User: The target is an Hpt domain-containing protein from Oceanospirillaceae.

Target sequence: MGSMADHFDLESFEMLKDVMEDEFDELLTVYVKDSDQRLPTLHQALHESDATQLRELAHSFKGSSSNISAAPLAELCRQVEQAARDEQLHDLDVVLSQIDVEYAQVRALIQTLL

Starting antibody Fv, numbered sequentially along each chain: VH: EVQLVESGGGLIQPGGSLRLSCVVSGFYILMYPMSWIRQAPGKGLEWVSVIKFVISTHYADSVKGRFTISRDSSQNTLYLQMNSLRAEDTAVYYCAREGPVRIAWGQGTLVTVSS VL: DIQMTQSPSPLSASVGDRVTITCQASQDISDYLNWYQQKPGKAPKLLIHDAKKLAAGVPSRFSGSGSGTDFTFTISSLQPEDIATYYCQQDYDTLLTFGGGTKVEIK

Computed backbone of the complex, before any changes:
């Protein structure tokens, strides 16, 4: 398990925690629930070569990951989003595997905070 | 299934206040940018306000300072607080979930501002 | 704000006619332009996204073209069910903006 600094922009993360106060734990909880449901649908969209669905799912996962300052994960999602927008789906299985690994780290770190 | 259900519209006098609600299901409201979009009778669509990310809010110039967008994640509900209402605020107000390809829309709630 | 200017408004045409609607953005928005159809009493329905990509389930008589500041939406052969108001909408900026709409009627 990596450190928080390897998977989050710590300055932004701490700012978010301060701003959210009582709602911060709920934000992290909802993020994990949403992401657990979304990740399989991202893989399914690639399997079906559904570029439009892949773009929508990647865009929203990028947005939610950025919201919690998970910058490396958000960047991987951005790559999938752009490739799907360009209809360049080859090699995205590699990027989705990287997303699986990065999300597992993000998820584990979040769970230690809850 | 994604659903957005607006409520709280009605008839109000100029200068009055009204709060609109939008209960959503099929997704977590905290995870998506959420908007209010309105349409005056016989007129086009006008974006009103958005809450992006956790805390980033933006407003159309016509409502800035009078309207406040907010959300309650525990009830999965979006709000629009409308103060100092004017006749030109008369419209159907839509709750919307933004996306790069598709906006998911509610059915709308009518607000009428009239003496 | 990015302003979107649609023309014509309104538009009358006969069944079977080719209908063309244009949209101008106040600045370069690349291809971040969508087209919506709205029938009375209903929420808008997406027809075209990214300037020219047809949304799922949308008939092929609908098409879009353009990039930058000038965009065109076309109905190749107008059908009675296409009577509606059509809106362009930019998705380039943080704030969404819509064109003023084009009401299409059968003459």
């Amino acid at each position: 398990m990596g450190s928080m600094a390897d998977h989050f922009d710590l300055e932004s993360f701490e700012m978010l925690k301060d701003v959210m106060e009582d709602e911060f734990d709920e934000l992290l909880t909802v993020y994990v629930k949403d992401s657990d449901q979304r990740l399989p649908t991202l893989h399914q969209a690639l399997h079906e070569s559904d570029a439009t669905q892949l773009r929508e799912l990647a865009h929203s996962f990028k947005g939610s990951s950025s919201n919690i300052s998970a910058a490396p994960l958000a960047e991987l999602c951005r790559q999938v989003e752009q490739a799907a927008r360009d209809e360049q789906l080859h090699d995205l299985d590699v990027v989705l595997s990287q997303i699986d690994v990065e999300y597992a780290q993000v998820r584990a770190l979040i769970q230690t905070l809850l | 299934e994604v659903q957005l259900v607006e409520s709280g519209g009605g008839l109000i006098q100029p200068g009055g206040s009204l709060r609109l609600s939008c209960v959503v299901s099929g997704f977590y409201i905290l995870m998506y940018p959420m908007s209010w979009i309105r349409q005056a009778p016989g007129k086009g669509l006008e974006w009103v306000s958005v809450i992006k990310f956790v805390i980033s809010t933006h407003y159309a110039d016509s409502v800035k300072g009078r309207f406040t967008i907010s959300r309650d994640s525990s009830q999965n509900t979006l709000y629009l607080q409308m103060n100092s209402l004017r006749a030109e605020d008369t419209a159907v107000y839509y709750c919307a979930r933004e996306g790069p390809v598709r906006i998911a829309w509610g059915q709308g709630t009518l607000v009428t501002v009239s003496s | 704000d990015i302003q979107m200017t649609q023309s014509p408004s309104p538009l009358s045409a006969s069944v079977g006619d080719r209908v063309t609607i244009t949209c101008q953005a106040s600045q370069d928005i690349s291809d971040y332009l969508n087209w919506y159809q709205q029938k009375p009493g209903k929420a808008p329905k997406l027809l075209i996204h990214d300037a020219k990509k047809l949304a799922a389930g949308v008939p092929s008589r609908f098409s879009g073209s353009g990039s930058g500041t000038d965009f065109t939406f076309t109905i190749s052969s107008l059908q009675p069910e296409d009577i509606a108001t059509y809106y362009c909408q930019q998705d380039y900026d943080t704030l969404l903006t819509f064109g003023g709409g084009t009401k299409v009627e059968i003459k």

Advisor: Every structure and binding effect here is a computer prediction, not a measurement.

User: The first trial changes VH methionine 31 to lysine and VL aspartate 50 to glutamine. What happens?

Advisor: VH Met31 lies against the target's Val30, Tyr31, Asp34 and Ser64, while VL Asp50 forms salt bridges with its Arg55 and Arg85. The variant ranks far lower, so the start remains the working design. No reliable binding arrangement emerges. Putting a charge into a partly hydrophobic site and removing the arginines' acidic partner could each be costly.

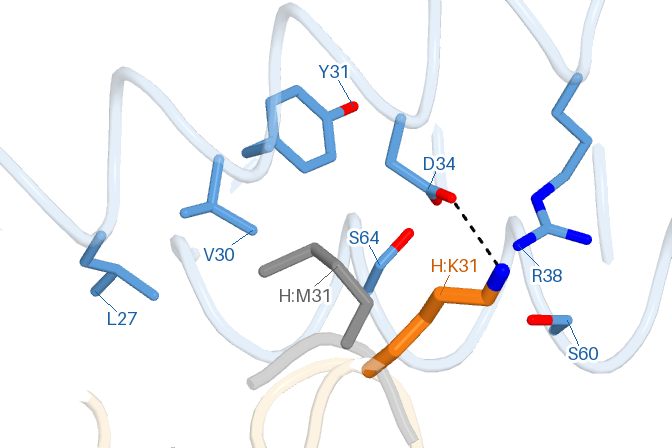
VH methionine 31 to lysine near target Val30, Tyr31, Asp34 and Ser64, with the old side chain gray, the new one orange and target residues blue. Only one of the repeated predictions is pictured each time, with dashes for its possible hydrogen bonds; the description keeps to bonds found in a majority of the models.

User: What about VH tyrosine 28 to aspartate with VH leucine 30 to phenylalanine?

Advisor: In CDR-H1, Tyr28 covers the target's Val30, Lys33 and Asp34, and Leu30 meets its Leu27 and Val30. This pair ranks worse. VH Asp28 retains only Val30, VH Phe30 trades Val30 for Met20, and VH Tyr32 loses its hydrogen bond to target Arg38. A short acid probably cannot replace the ring's broad coverage.

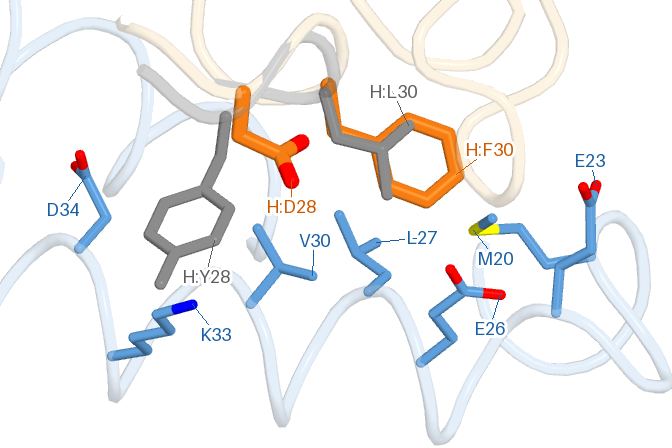
VH tyrosine 28 to aspartate and leucine 30 to phenylalanine, near target Met20, Leu27, Val30, Lys33 and Asp34.

User: Next come VH phenylalanine 53 to glutamate, isoleucine 55 to glycine and proline 100 to alanine, plus VL leucine 96 to isoleucine.

Advisor: VH Phe53 touches target Asn67, VH Ile55 touches Val19, and VH Pro100 meets Glu56 and His59; VL Leu96 has no stable contact. The combination is computed to be unfavorable. VH Glu53 hydrogen-bonds to Asn67, but Gly55 loses the target, Ala100 only grazes it, and neighboring Val54 leaves target Met20 and Leu27. Reduced hydrophobic contact from CDR-H2 may outweigh the new bond.

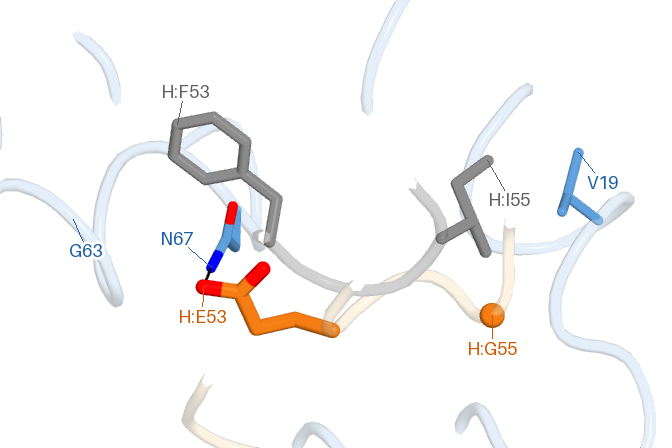
VH phenylalanine 53 to glutamate and isoleucine 55 to glycine, near target Val19, Gly63 and Asn67.

User: And VH proline 100 to alanine with VL leucine 95 to proline?

Advisor: VH Pro100, in CDR-H3, rests on target Glu56 and His59, whereas VL Leu95 makes no lasting contact. The result ranks higher and becomes the working design. VH Ala100 keeps those partners, adds Arg55 and forms a backbone hydrogen bond to Glu56. Unlike proline, alanine has a backbone NH to donate, which may help. However, it also appeared in the previous, lower-ranked variant, and VL Pro95 could contribute indirectly.

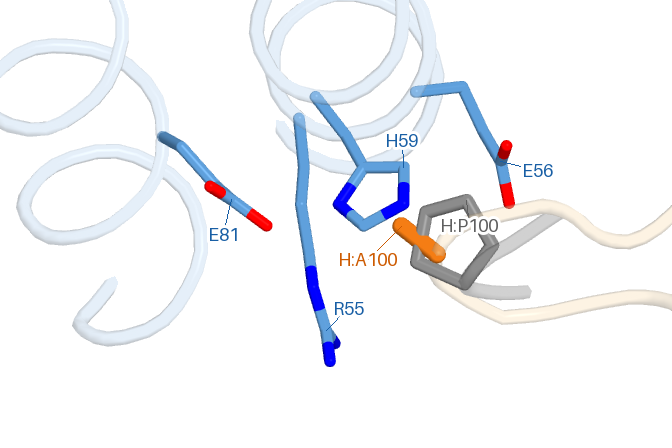
VH proline 100 to alanine, near target Arg55, Glu56 and His59.

User: How about VH methionine 31 to threonine, alanine 100 to asparagine and valine 101 to glutamine, with VL aspartate 50 to tryptophan?

Advisor: VH Met31 spans target Val30, Tyr31, Asp34 and Ser64. VH Ala100 and Val101 lie along Arg55 and Glu56, and VL Asp50 pairs with Arg55 and Arg85. This set ranks much worse. The binder shifts: VH Thr31 keeps only Val30, Asn100 bonds to target Ser60, and Gln101 moves to His59. VL Trp50 touches Thr52, Arg55 and Glu56 but cannot form salt bridges. Several anchors seem to be disturbed at once.

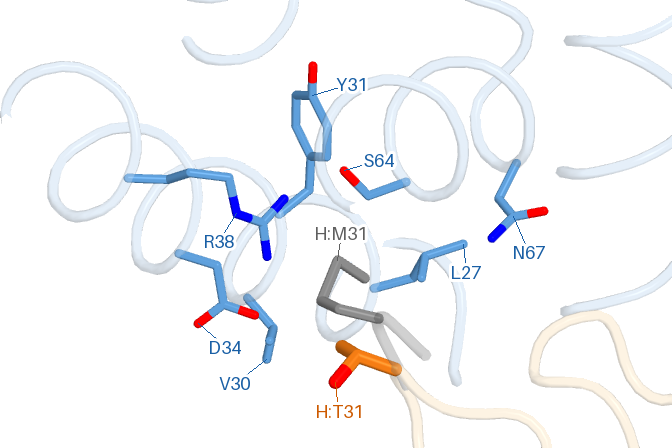
VH methionine 31 to threonine, near target Val30, Tyr31, Asp34 and Ser64.

User: What if only VL changes, aspartate 31 to glutamate and aspartate 50 to glutamine?

Advisor: Both aspartates form salt bridges with target Arg85, and VL Asp50 also engages Arg55. Together the changes are computed to be strongly unfavorable. VL Glu31 loses steady contact despite keeping its charge, and neutral VL Gln50 holds Arg55 through a hydrogen bond instead. These arginines appear to need precisely placed negative charges.

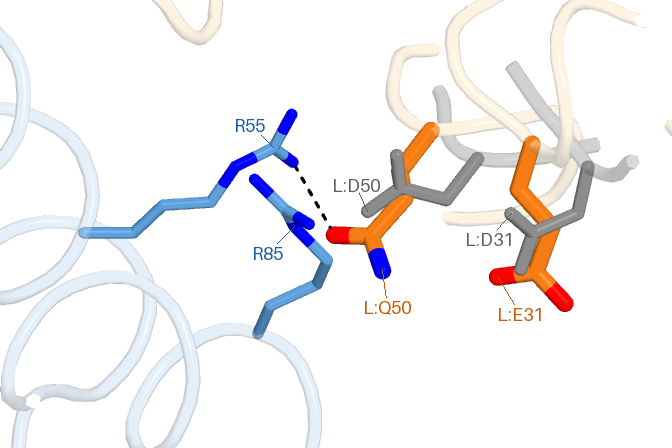
VL aspartate 31 to glutamate and aspartate 50 to glutamine, near target Arg55 and Arg85.

User: How does VH methionine 31 to tyrosine fare with VH tyrosine 32 to asparagine?

Advisor: VH Met31 occupies its site between target Val30, Tyr31, Asp34 and Ser64, and VH Tyr32 leans on Ser60. The design ranks far lower. Its placement on the target is too uncertain to read contacts from. Methionine's slim, flexible chain may fit where lysine, threonine and tyrosine do not, though none was tried alone.

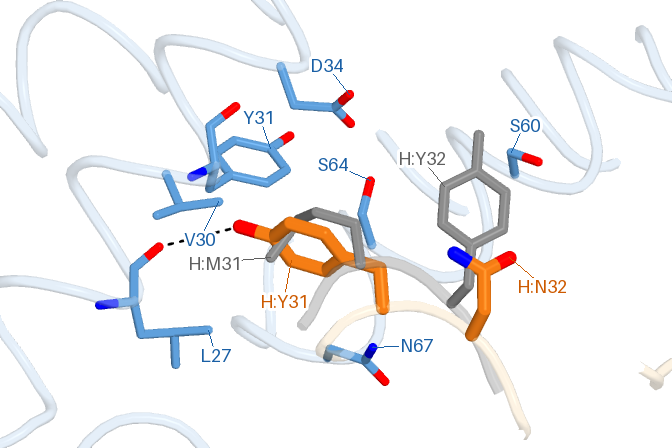
VH methionine 31 to tyrosine and tyrosine 32 to asparagine, near target Val30, Tyr31, Asp34, Ser60 and Ser64.

User: Consider VH tyrosine 28 to arginine and VH arginine 102 to glutamine.

Advisor: VH Tyr28 now contacts target Val30 and Asp34, and VH Arg102 makes a backbone hydrogen bond with Glu56. The pair ranks lower. VH Gln102 preserves that bond, but VH Arg28 touches only Val30, forming no salt bridge with Asp34, and VH Met31 slips off Ser64. The ring's shape may matter more here than a complementary charge.

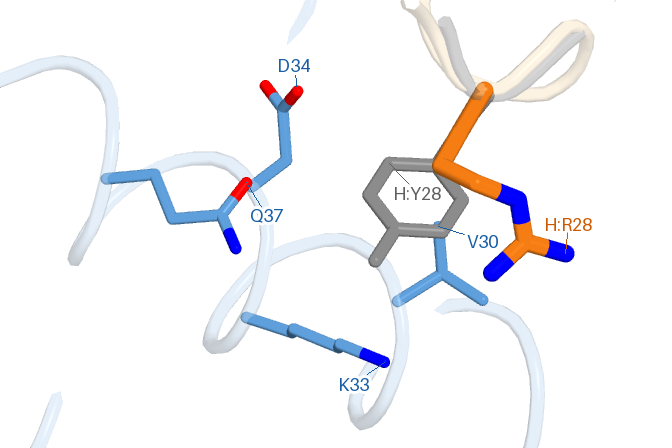
VH tyrosine 28 to arginine, near target Val30, Lys33 and Asp34.

User: And VH phenylalanine 53 to leucine with VH arginine 102 to serine?

Advisor: In the working design, VH Phe53 just brushes target Gly63, Ser66 and Asn67, while VH Arg102 has its backbone bond to Glu56. This one ranks far worse. VH Leu53 settles against Leu27 and Asn67, but VH Ser102 detaches, VH Ala100 loses His59 and VH Met31 loses Ser64. The local gain seemingly fails to offset loosening in the other loops.

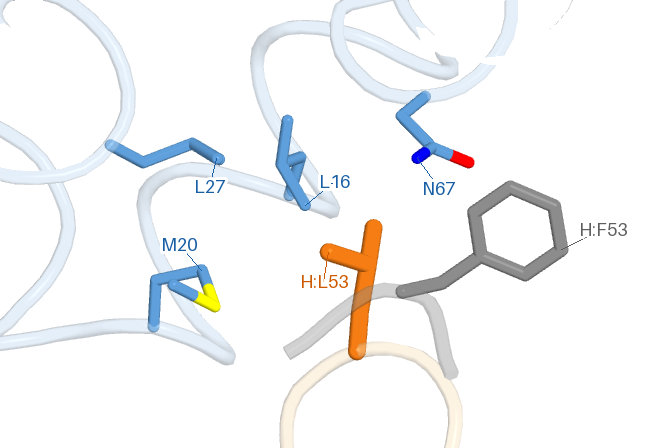
VH phenylalanine 53 to leucine, with the old binder overlaid on the new pose, near target Leu27 and Asn67.

User: What comes of VH tyrosine 28 to lysine and VH alanine 100 to glutamate?

Advisor: VH Tyr28 lies over target Val30 and Asp34, and VH Ala100 nestles against Arg55, Glu56 and His59. The prediction ranks the variant much lower. VH Lys28 keeps only Val30. VH Glu100 trades its predecessor's contacts for a hydrogen bond to Ser60, as asparagine did, and VH Val101 loses its backbone bond to Glu56. Larger polar side chains probably fit poorly at position 100.

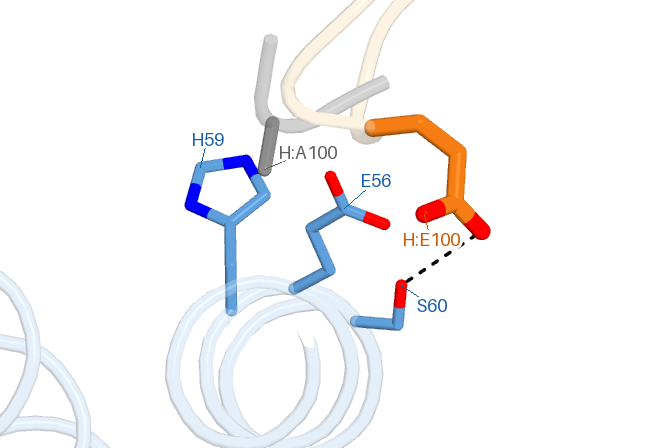
VH alanine 100 to glutamate, with the old binder overlaid on the new pose, near target Glu56, His59 and Ser60.

User: Now take VH phenylalanine 53 to serine and valine 101 to aspartate, with VL aspartate 91 to tyrosine and threonine 94 to aspartate.

Advisor: VH Phe53 skims the surface around target Asn67, VH Val101 contacts Arg55 and Glu56, and neither VL residue touches the target consistently. The set is computed to be favorable, and all of it enters the working design. VH Asp101 gains a salt bridge with Arg55, although it sits near the like-charged Glu56. VL Tyr91 lightly touches Arg55 and Arg85, VH Ser53 grazes Asn67, and VH Lys52 gains a backbone bond there. The salt bridge is a plausible reason, but no variant isolates it.

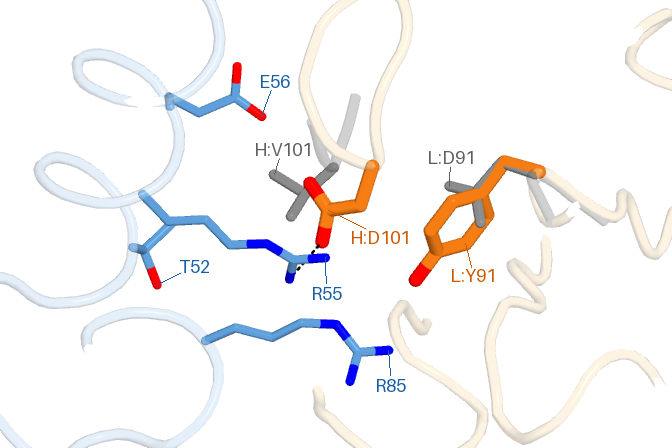
VH valine 101 to aspartate and VL aspartate 91 to tyrosine, near target Arg55, Glu56 and Arg85.

User: What about isoleucine 55 to leucine and isoleucine 103 to leucine, both in VH?

Advisor: VH Ile55 touches target Val19, and VH Ile103 has no regular partner on the target. The variant ranks better and takes over as the working design. VH Leu55 reaches Leu16 as well as Val19, so its different branching may suit this hydrophobic patch. VH Asp101 also no longer crowds Glu56, though VL Lys53 loses a salt bridge with Glu87. VH Leu103 remains out of contact but could act through loop shape.

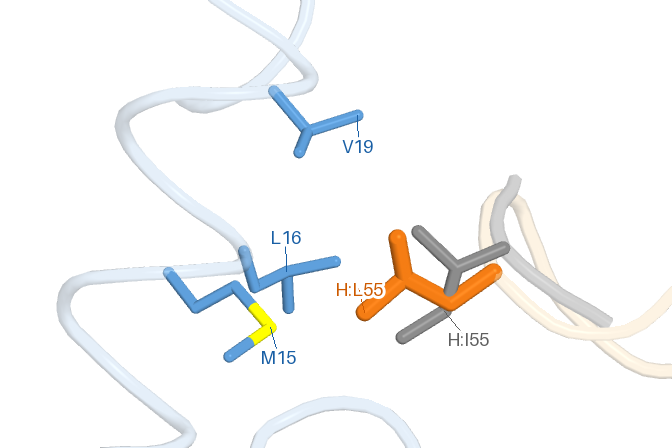
VH isoleucine 55 to leucine, near target Met15, Leu16 and Val19.

User: Suppose VH takes tyrosine 28 to asparagine, leucine 30 to histidine, tyrosine 32 to asparagine and valine 54 to tryptophan.

Advisor: VH Tyr28 and Leu30 cover the target helix from Leu27 to Asp34, VH Tyr32 meets Ser60, and VH Val54 meets Met20. These changes are computed to be very unfavorable. The new CDR-H1 residues hardly reach the target, VH Trp54 exchanges Met20 for a backbone bond to Asn67, and VH Ser73 loses its hydrogen bond to Glu26. Lost nonpolar contact is the likely cost.

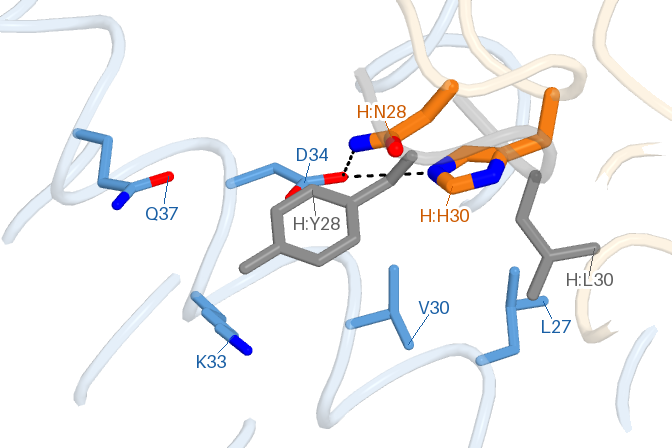
VH tyrosine 28 to asparagine and leucine 30 to histidine, near target Leu27, Val30, Lys33 and Asp34.

User: And VH leucine 30 to alanine with VH arginine 97 to lysine?

Advisor: VH Leu30 sits against target Leu27 and Val30, while VH Arg97 only grazes Glu56. The design ranks lower. VH Ala30 makes faint contact with Leu27 and Asn67, VH Lys97 makes no steady contact, and the VH Ser73 bond to Glu26 disappears. Alanine is probably too short to fill leucine's place.

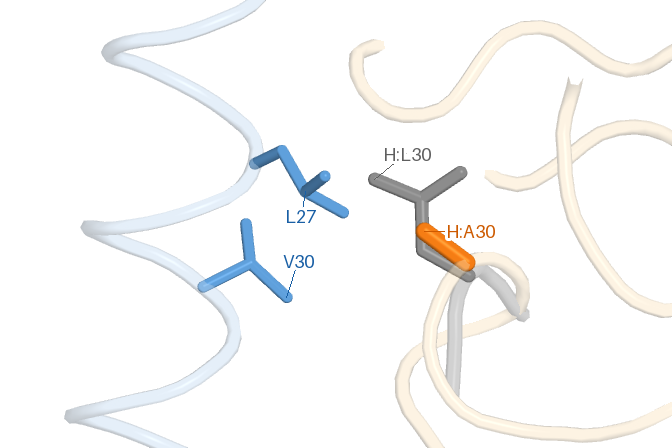
VH leucine 30 to alanine, near target Leu27 and Val30.

User: What if VH leucine 30 to alanine comes with VH tyrosine 28 to leucine instead?

Advisor: Both original residues touch target Val30, with VH Leu30 extending to Leu27 and VH Tyr28 to Lys33 and Asp34. This pairing ranks far worse. VH Leu28 keeps only Asp34, VH Ala30 scarcely reaches Val30, and VH Met31 loses Val30 too. Uncovering that valine may explain the drop, and hydrophobicity alone seems insufficient at position 28.

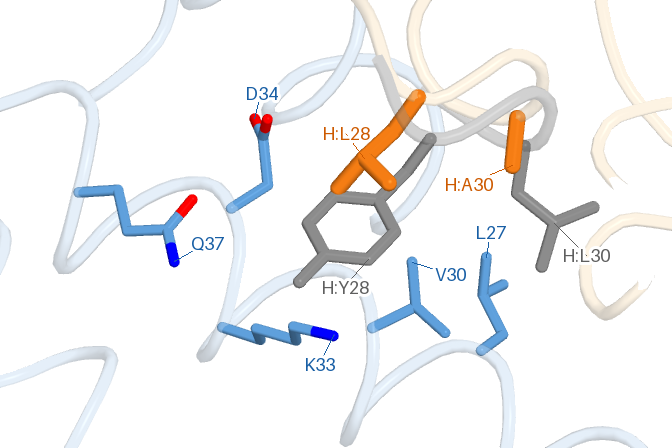
VH tyrosine 28 to leucine and leucine 30 to alanine, near target Leu27, Val30, Lys33 and Asp34.

User: How about VH tyrosine 32 to histidine and arginine 97 to isoleucine, with VL tyrosine 32 to phenylalanine and tyrosine 91 to glutamine?

Advisor: VH Tyr32 contacts target Ser60 and VL Tyr32 contacts Arg85. VH Arg97 brushes Glu56, and VL Tyr91 brushes Arg55 and Arg85. The combination ranks much lower. Both new rings keep their partners, while VH Ile97 and VL Gln91 lose touch. VH Tyr28 leaves Lys33, VH Met31 leaves Asp34, and VH Asp101 again nears Glu56. These modest shifts do not clearly explain so large a drop.

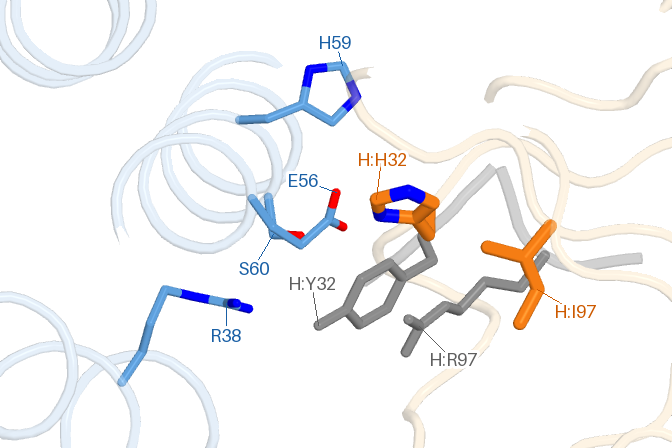
VH tyrosine 32 to histidine and arginine 97 to isoleucine, near target Glu56, His59 and Ser60.

User: Which design is best overall?

Advisor: The working design that acquired VH Leu55 and Leu103 ranks far higher than the start, with a confidently predicted interface. It also carries VH Ser53, Ala100 and Asp101, and VL Tyr91, Asp94 and Pro95.

Final sequence: VH: EVQLVESGGGLIQPGGSLRLSCVVSGFYILMYPMSWIRQAPGKGLEWVSVIKSVLSTHYADSVKGRFTISRDSSQNTLYLQMNSLRAEDTAVYYCAREGADRLAWGQGTLVTVSS VL: DIQMTQSPSPLSASVGDRVTITCQASQDISDYLNWYQQKPGKAPKLLIHDAKKLAAGVPSRFSGSGSGTDFTFTISSLQPEDIATYYCQQYYDDPLTFGGGTKVEIK

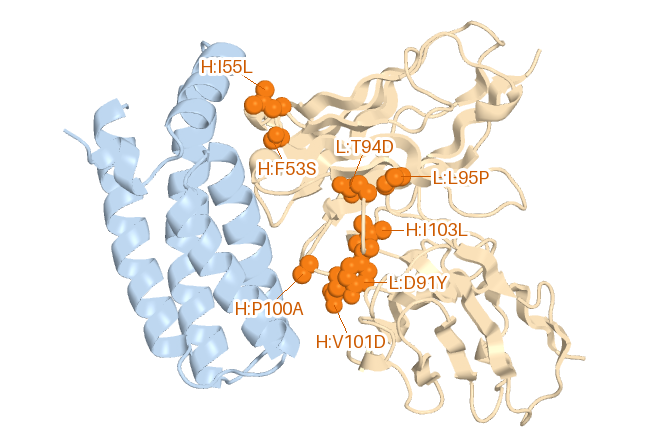
The whole final complex, with the target pale blue, the binder pale orange and side chains that differ from the start as orange spheres.

User: What does this target want from a binder?

Advisor: The predictions favor broad, largely nonpolar coverage of the target helix bearing Leu27, Val30 and Asp34, supplied by an aromatic ring at VH 28, leucine at VH 30 and methionine at VH 31. They also favor VH Tyr32 against target Ser60, and aliphatic side chains at VH 54 and 55 against Met20, Leu16 and Val19.

Target Arg55 and Arg85 are best met by aspartates at VL 31, VL 50 and VH 101, with VL Tyr32 alongside. A small residue at VH 100 appears to let the backbone bond to Glu56.

The predictions disfavor shrinking the hydrophobic anchors or making them polar, putting larger polar residues at VH 100, and neutralizing VL Asp50. Because every trial combines changes, each single-position preference remains an inference.